Side-chain replacements in a minibinder against a putative hydrolase

The starting design was a 67-residue helical minibinder that lay against several strands and an adjoining loop of its target, a putative hydrolase from Actinomycetes. Every structure and effect on binding described here was computed rather than measured.

Target sequence: MKIVQAASAVIVDTDGRVLLIKRGHEPQKGKWSVPGGRVEAGETPGQAAVREVAEETGLQVVVGEQLWTATVPFEDERLYEVHDFAATVLGGELHSGDDADDARWVAPAELDTLPLATGLRERLRTAGIG

Starting design: QRRLLTKEEVQRVVEEIMRTEEYQRLARRGAKMLYVLVRWAAVGLANMGKTAEEIKAILRPFLRRQQ

The predicted pose of the binder on its target:
Amino acid sequence: MKIVQAASAVIVDTDGRVLLIKRGHEPQKGKWSVPGGRVEAGETPGQAAVREVAEETGLQVVVGEQLWTATVPFEDERLYEVHDFAATVLGGELHSGDDADDARWVAPAELDTLPLATGLRERLRTAGIG
Amino acid sequence: QRRLLTKEEVQRVVEEIMRTEEYQRLARRGAKMLYVLVRWAAVGLANMGKTAEEIKAILRPFLRRQQ
């Protein structure tokens, strides 16, 4: 069993909207999730979250505290450990990355109707979002 | 070499920012997540090694842009 480190960013605006991306690939293709990806050599999980947000959305963020850690099995020999950080947008302009089908600010009321990645709705609620 | 701000120091910076006109104007508009957003950003900038003055210099213009 190999543990793969990943990181994601939970980004809110002043109105309480959350920045989500639509997954373009399996698993959970078509589901909405927070931006993120694998931690690369030489970076911390927080640094990975910042880089992935920029790559996937064009936004420049600062990450604060870690909000949770999720464990996601992938294939029969890998286990993803995903570190989810609080983040604030300080710059950039929102656009979707190459393979993301959409990236958008999602209002709290819409969080209950969008097809979200497994477990995300409850984690957001526990963190006081939505 | 450079020491990081303590939690108490970061909280004082947040409180100073809350007293600015930039923050107060947004608060009067009813921005729901304003405190949380400022606190998250202040903590993050502090963890990057920014000083109290640097944090204020970054966040006051950011708040103006939210108008």
């Amino acid at each position: 069993m190999k543990i793969v480190q990943a990181a994601s960013a939970v980004i809110v605006d002043t109105d309480g909207r959350v920045l989500l991306i639509k997954r373009g690939h399996e698993p959970q293709k078509g589901k909405w999730s927070v931006p993120g990806g694998r931690v690369e050599a030489g970076e911390t999980p927080g640094q990975a979250a910042v880089r992935e947000v920029a790559e996937e959305t064009g936004l420049q963020v600062v990450v604060g505290e870690q909000l949770w850690t999720a464990t996601v099995p992938f294939e029969d020999e890998r286990l993803y450990e995903v570190h989810d950080f609080a983040a604030t947008v300080l710059g950039g302009e929102l656009h979707s990355g190459d393979d993301a089908d959409d990236a958008r600010w999602v209002a709290p009321a819409e969080l209950d109707t969008l097809p979200l990645a497994t477990g995300l709705r409850e984690r957001l609620r526990t963190a006081g979002i939505g | 070499q450079r020491r990081l701000l303590t939690k108490e120091e970061v909280q004082r910076v947040v409180e100073e920012i809350m007293r600015t006109e930039e923050y107060q104007r947004l608060a009067r508009r009813g921005a729901k997540m304003l405190y949380v957003l400022v606190r998250w950003a202040a903590v993050g900038l502090a963890n990057m090694g920014k000083t109290a003055e640097e944090i204020k210099a970054i966040l006051r213009p950011f708040l103006r842009r939210q108008q």

The binder's third helix formed the middle of the interface. Its Trp40 rested on a hydrophobic patch made of target Val12, Leu67, Ala86 and Ala87, its Leu37 and Ala41 met target Thr88, and its Arg39 formed a salt bridge with target Glu65. On one side, binder loop residues Lys32 and Met33 made backbone hydrogen bonds with target Thr14. On the other, Phe62 and Arg65 of the fourth helix met target Leu90. Each variant was made from, and compared with, the best design so far, here called the working design.

The first variant, A31K, replaced a loop alanine that only grazed target Thr14. Predicted affinity about matched that of the starting design, which was retained. The lysine lay against Thr14 and formed a salt bridge with target Asp15, but water may compete too well for such a charge pair to add much.

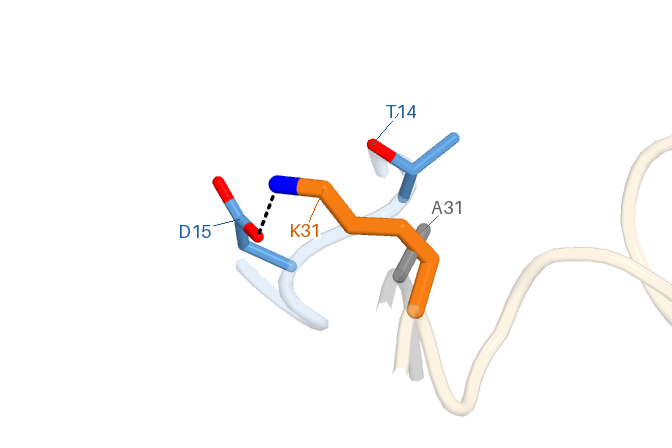
A31K beside target Thr14 and Asp15, with the old side chain gray, the new one orange and target residues blue. Only one of the repeated predictions is pictured each time, with dashes for its possible hydrogen bonds; some don't hold up in repeat predictions, and the text doesn't count them.

In L45M+L59G+R65K, the old Leu45 had rested on target Val62, Leu59 had brushed target Leu90, and Arg65 had hydrogen-bonded to the Leu90 backbone. The combination was predicted to make an inferior binder and was dropped. Met45 hardly reached Val62, and neither Gly59 nor Lys65 held a contact, although binder Met48 settled against Val62. Glycine may have destabilized the fourth helix, but its effect was not isolated.

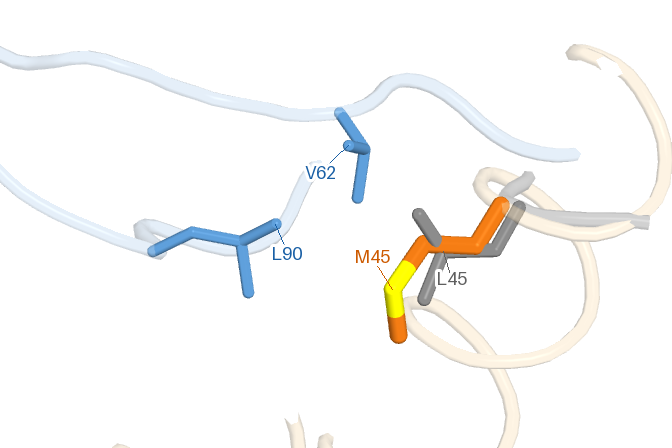
L45M, shown with target Val62 and Leu90.

A41S+M48L+R65K changed the alanine against target Thr88, a third-helix methionine at the edge of target Val62, and the same arginine. A loss of affinity was predicted, and the starting design stayed. Ser41 hydrogen-bonded to Thr88, but binder Leu37 lost its backbone bond to that residue, Trp40 lost target Ala87, and Lys65 only skimmed Leu90. The new hydroxyl may have disturbed the central fit, though the other replacements could share the blame.

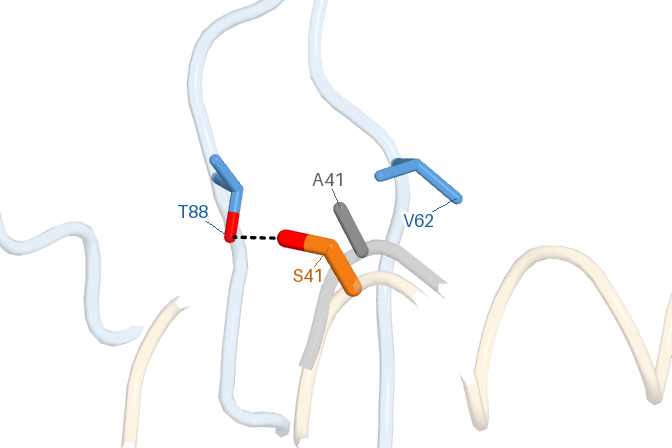
A41S, shown with target Val62 and Thr88.

L34V shortened a leucine at the start of the third helix that made only glancing contact with target Thr14. Predicted affinity increased greatly, and this variant became the working design. Valine touched Thr14 just as lightly, so the contacts did not explain the gain. The smaller, branched side chain may have helped set the junction between loop and helix.

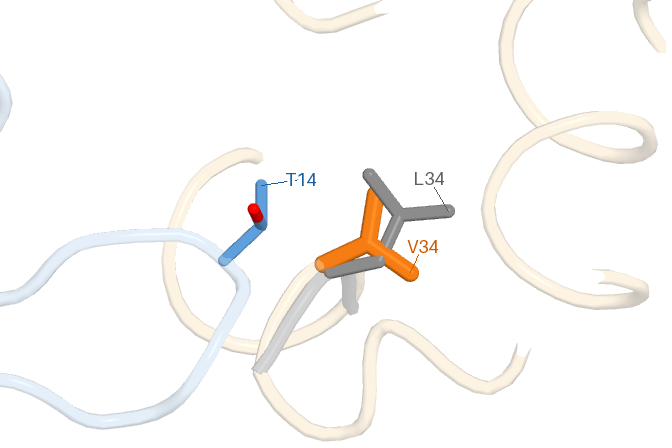
L34V beside target Thr14.

I58V trimmed a fourth-helix isoleucine that brushed target Leu90. In modelled binding it was on par with the working design and was not kept. Valine sat more fully against Leu90, but closer contact from a smaller hydrophobic group apparently made an even trade.

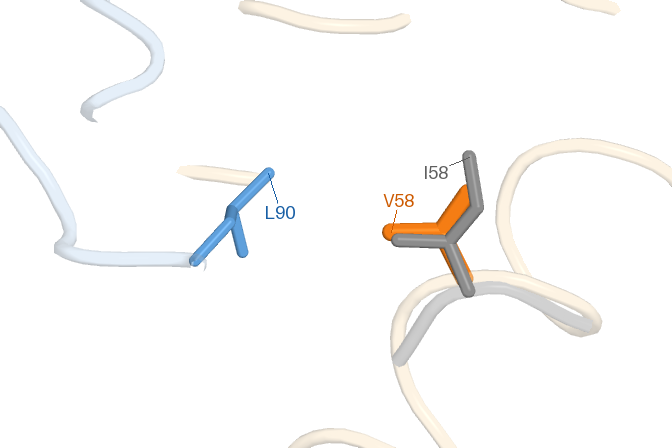
I58V beside target Leu90.

N47Q+M48Q altered two third-helix neighbors: Asn47 had no lasting contact, and Met48 grazed target Val62. The pair brought a predicted affinity gain and joined L34V in the working design. Gln47 just reached target Val63 and Gly64, while Gln48 stayed at the margin of Val62. Such light contacts explain little, but glutamine favors a helix more than asparagine does, and polar groups may suit this rim.

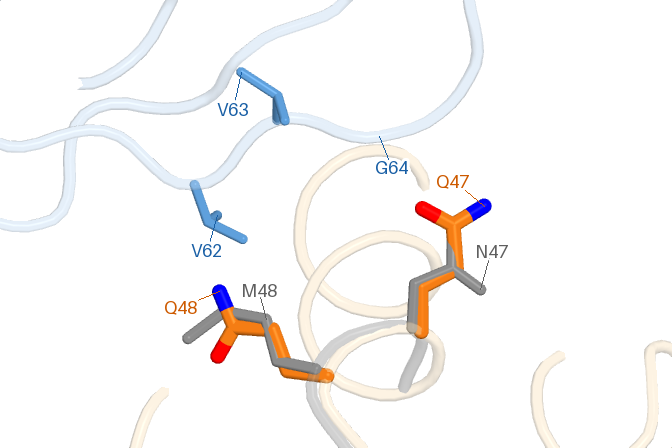
N47Q+M48Q near target Val62, Val63 and Gly64.

A41Y put a large aromatic ring in place of the methyl group facing target Thr88. Predicted affinity decreased sharply, and alanine was kept. Tyrosine spread over target Gly64, Ala86, Ala87 and Thr88 and hydrogen-bonded to the Ala87 backbone. Other bonds appeared too, but binder Leu37 lost its hold on Thr88 and Trp40 lost target Val10. The ring probably shifted the helix out of its seat, which shows how new contacts can accompany a poorer fit.

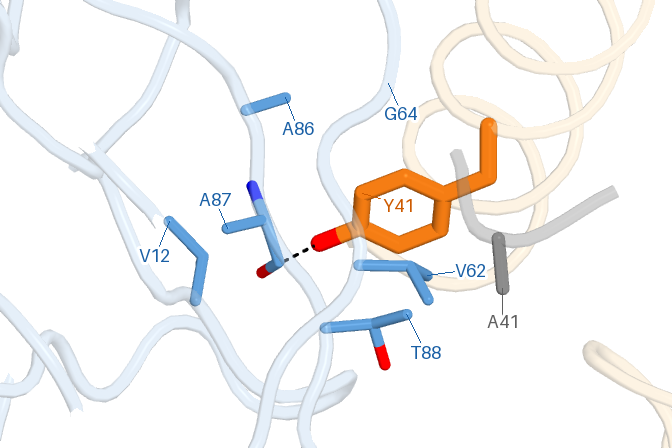
A41Y among target Val12, Val62, Gly64, Ala86, Ala87 and Thr88.

M33H+F62Y replaced the loop methionine lying along target Thr14 and the phenylalanine resting on target Thr88 and Leu90. The variant was predicted to be a far inferior binder and was set aside. His33 kept the backbone bond to Thr14 and added contact with target Gly16, while Tyr62 kept both partners. Nothing in these contacts accounted for so large a drop.

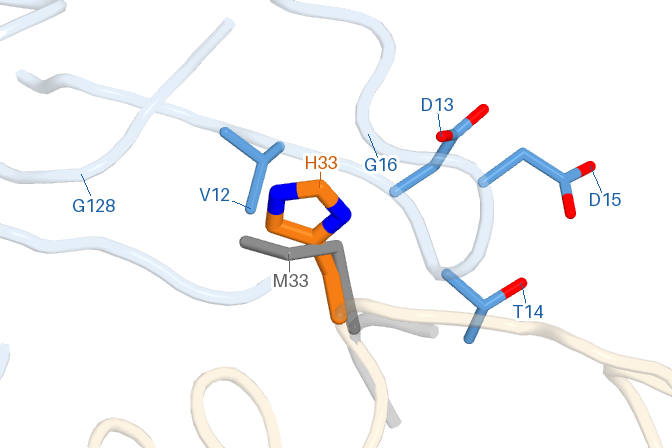
M33H near target Val12, Asp13, Thr14, Asp15 and Gly16.

A41E+V43N placed polar groups on the third helix, where Ala41 had met target Thr88 and Val43 had skimmed target Gly64 and Glu65. The result was a large predicted loss, and neither was kept. Glu41 hydrogen-bonded to the backbone of target Gly64 and Ala87, and Asn43 bonded to Glu65. Binder Leu37 and Trp40 lost the same contacts as with A41Y, suggesting that bulk at position 41 again displaced the helix, although Asn43 may have contributed.

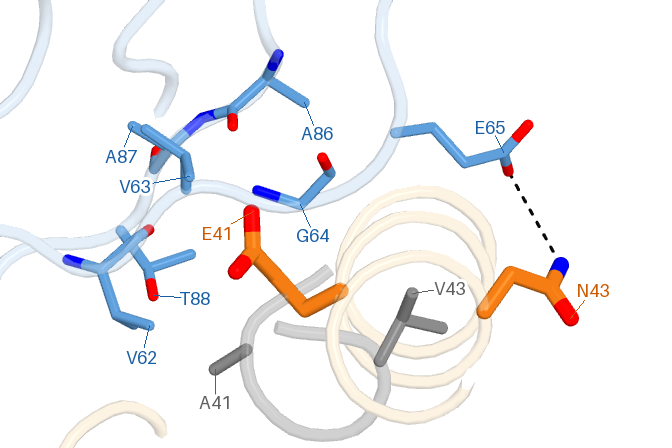
A41E+V43N with target Gly64, Glu65, Ala87, Thr88 and their neighbors.

In Q1N+K32R+L37P, the old Gln1 had no regular partner, Lys32 shared a backbone bond with target Thr14, and Leu37 lay against target Val12, Asp13, Thr14 and Thr88. Predicted affinity increased, and all three entered the working design. Asn1 remained free, while Arg32 kept the backbone bond and reached target Asp15 and Pro108. Pro37 retained Val12, Thr14 and the backbone bond to Thr88. Proline is often tolerated near the start of a helix and may have stiffened this one, but arginine's added contacts could equally explain the gain.

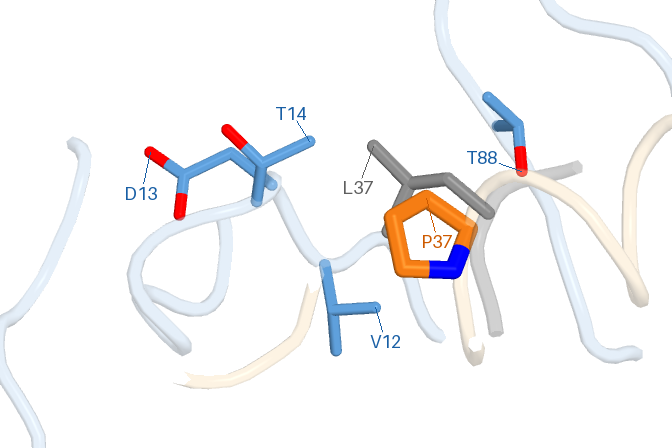
L37P against target Val12, Asp13, Thr14 and Thr88.

F62Y, now alone, added a hydroxyl to the ring that touched target Thr14, Thr88 and Leu90. Binding was expected to be on par with the working design, so phenylalanine stayed. Tyrosine kept the same partners, and binder Gln66 came against Thr14. The ring, common to both residues, probably did the useful work.

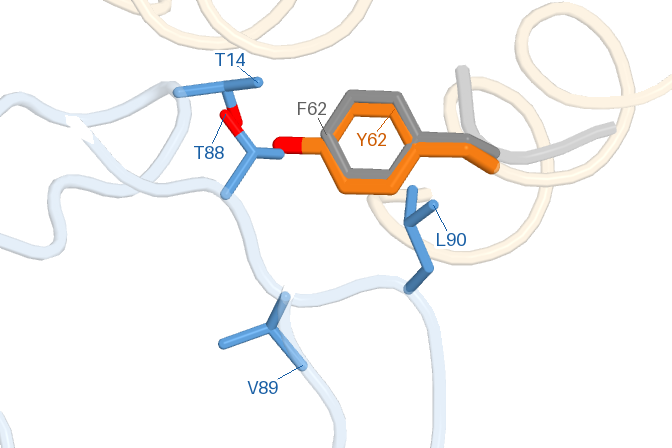
F62Y beside target Thr14, Thr88, Val89 and Leu90.

M33H, also alone, replaced a methionine that now lay on target Val12 and Gly16 and shared a backbone bond with Thr14. The prediction was near parity, and methionine stayed. Histidine touched target Asp15 and Gly16, and binder residues 32 and 33 both lost their bonds to Thr14, which thus seemed dispensable here. The earlier drop with M33H+F62Y may have depended on the pairing or on the older working design.

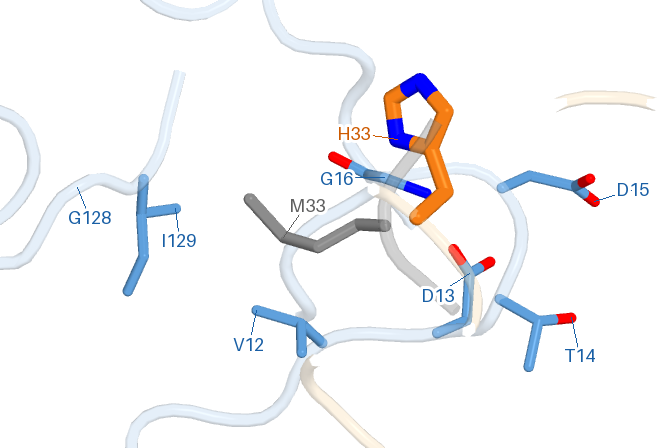
M33H with target Val12 through Gly16, Gly128 and Ile129.

A31K+F62Y changed the alanine at the fringe of target Thr14 and Asp15 together with the phenylalanine on target Thr14, Thr88 and Leu90. Computed affinity roughly matched that of the working design, which stood. Lys31 again formed a salt bridge with Asp15, while Tyr62 left Thr14 and binder Arg32 left target Pro108. Once more, the charge pair seemed to offer no net benefit.

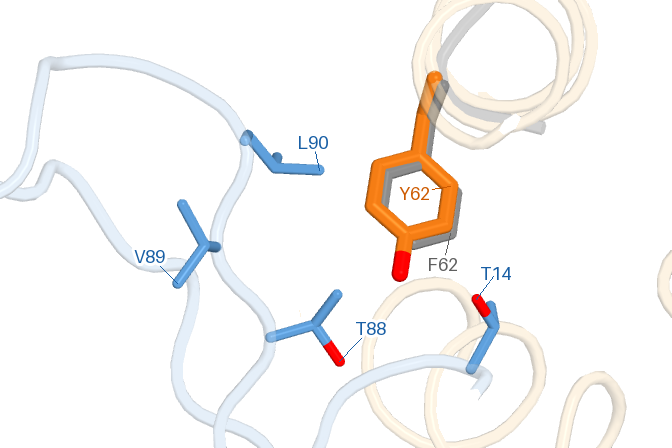
F62Y from A31K+F62Y, with target Thr14, Thr88, Val89 and Leu90.

E21P+F62Y paired the same ring replacement with a change to a second-helix glutamate that had no consistent contact with the target. The variant was predicted to bind about as well as the working design and was not adopted. Pro21 stayed off the interface, and Tyr62 kept the phenylalanine's partners, so the binding surface was probably little altered.

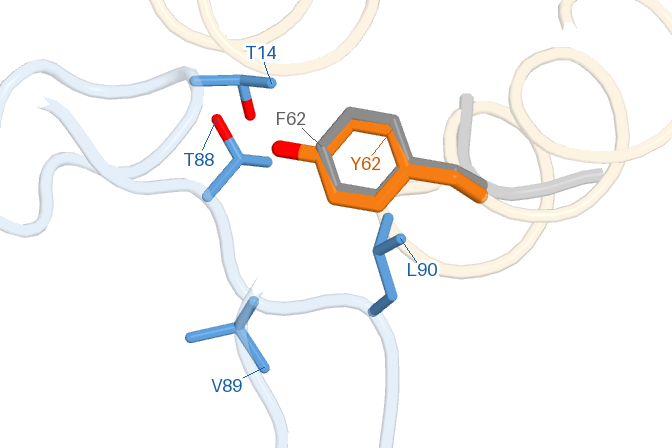
F62Y from E21P+F62Y, with target Thr14, Thr88, Val89 and Leu90.

In K7P+A31K+M33H, first-helix Lys7 had brushed target Glu65, Ala31 had grazed target Thr14 and Asp15, and Met33 had rested on target Val12 and Gly16. Predicted affinity came out about level, and none was carried forward. Pro7 held no contact, Lys31 paired with Asp15, and His33 touched Asp15 and Gly16 as the loop's backbone bonds to Thr14 disappeared. This loop apparently had several arrangements of similar worth.

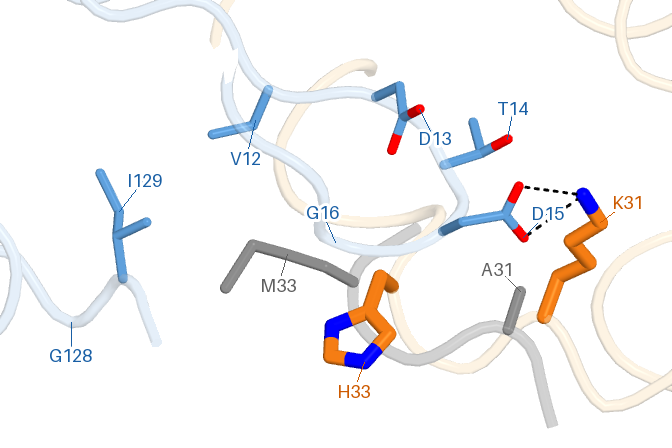
A31K+M33H near target Val12 through Gly16, Gly128 and Ile129.

V43A+L59F shrank the valine that now sat against target Gly64 and Glu65 and enlarged the leucine bordering target Leu90. Predicted affinity decreased steeply, leaving the working design unchanged. Neither new residue maintained a target contact, and binder Arg32 lost its links to target Thr14 and Pro108. Lost valine packing or crowding by phenylalanine within the binder could each have been responsible.

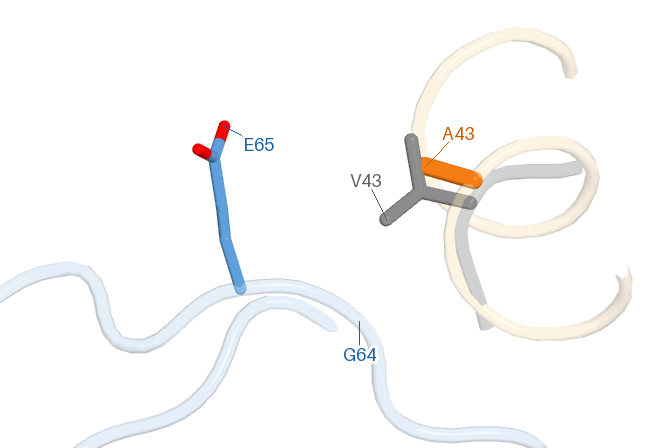
V43A beside target Gly64 and Glu65.

M33I+P37G+W40F replaced the methionine on target Val12 and Gly16, the proline on target Val12 and Thr14, and the tryptophan spanning target Val10, Val12, Leu67, Ala86, Ala87 and Ile129. It was predicted to be a much poorer binder and was discarded. The variant could not be placed reliably on the target, so its contacts were unknown. A smaller ring may have underfilled the hydrophobic patch, and glycine may have loosened the helix, but the three effects could not be separated.

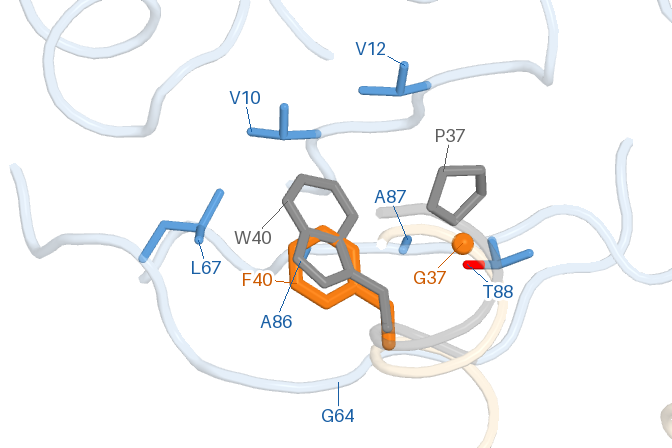
P37G+W40F with target Val10, Val12, Leu67, Ala86, Ala87 and Thr88.

P37Y exchanged only the proline, which touched target Val12 and Thr14 and bonded through its backbone to Thr88. A loss of affinity was predicted, and proline stayed. Tyrosine lay on target Asp13, Thr14 and Thr88 and hydrogen-bonded to the Val89 backbone, but gave up Val12 and the Thr88 bond. Binder Trp40 also lost target Ile129, and Ile58 lost target Leu90, suggesting that the bulky ring nudged the wider interface.

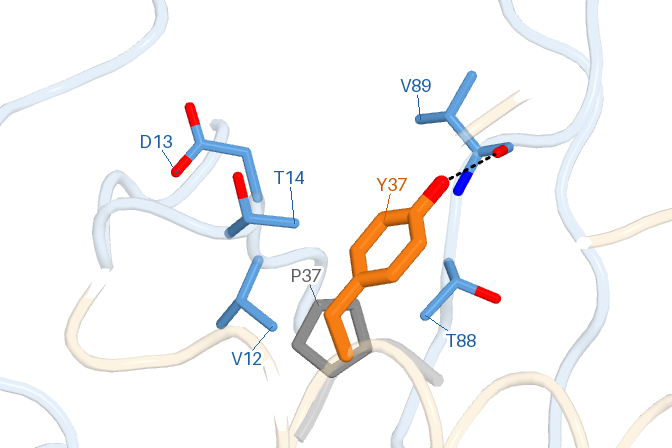
P37Y among target Val12, Asp13, Thr14, Thr88 and Val89.

R65N shortened the arginine that hydrogen-bonded to the backbone of target Leu90. Predicted affinity about matched that of the working design, and arginine was retained. Asparagine found no lasting partner, so the bond appeared to be worth little. By inference, the earlier losses involving R65K may have come from its companion replacements.

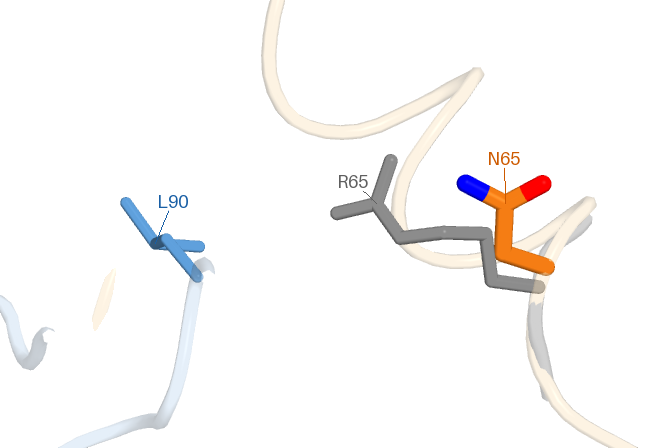
R65N beside target Leu90.

The best design overall therefore carried Q1N+K32R+L34V+L37P+N47Q+M48Q. Its predicted binding was far better than that of the starting design, and its interface was modelled with confidence.

Final design: NRRLLTKEEVQRVVEEIMRTEEYQRLARRGARMVYVPVRWAAVGLAQQGKTAEEIKAILRPFLRRQQ

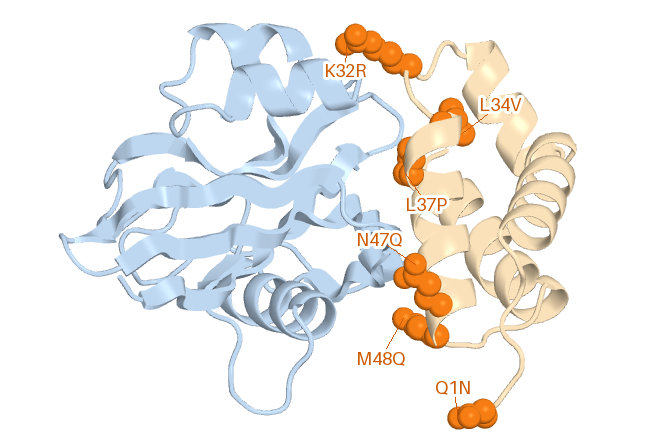
The whole final complex, with the target pale blue, the binder pale orange and the side chains that differ from the start as orange spheres.

For this target, the predictions favored a helix seated closely against the strands, with a large aromatic residue, binder Trp40, covering the hydrophobic patch around target Val12, Leu67 and Ala86. Beside it they favored compact residues: Val34 over leucine, the only gain traced to a single replacement, Pro37 over tyrosine, and a small, nonpolar Ala41 against target Thr88. Hydrophobic binder residues completed the surface, with Val43 at target Gly64 and Glu65, Leu45 at target Val62, and isoleucine or valine at 58 and an aromatic ring at 62 over target Leu90. Binder Arg39 kept its salt bridge with Glu65 but was never varied, while Arg32, Gln47 and Gln48 were favored only as parts of combinations.

The predictions disfavored bulky rings at binder positions 37 and 41, along with combinations that made position 41 polar, shrank Trp40, replaced Val43 or Leu59, or put glycine in a helix. They were largely indifferent to a salt bridge with target Asp15 or a hydrogen bond to the backbone of target Leu90. Preserving the fit of the central helix appeared to matter more than adding polar contacts around it.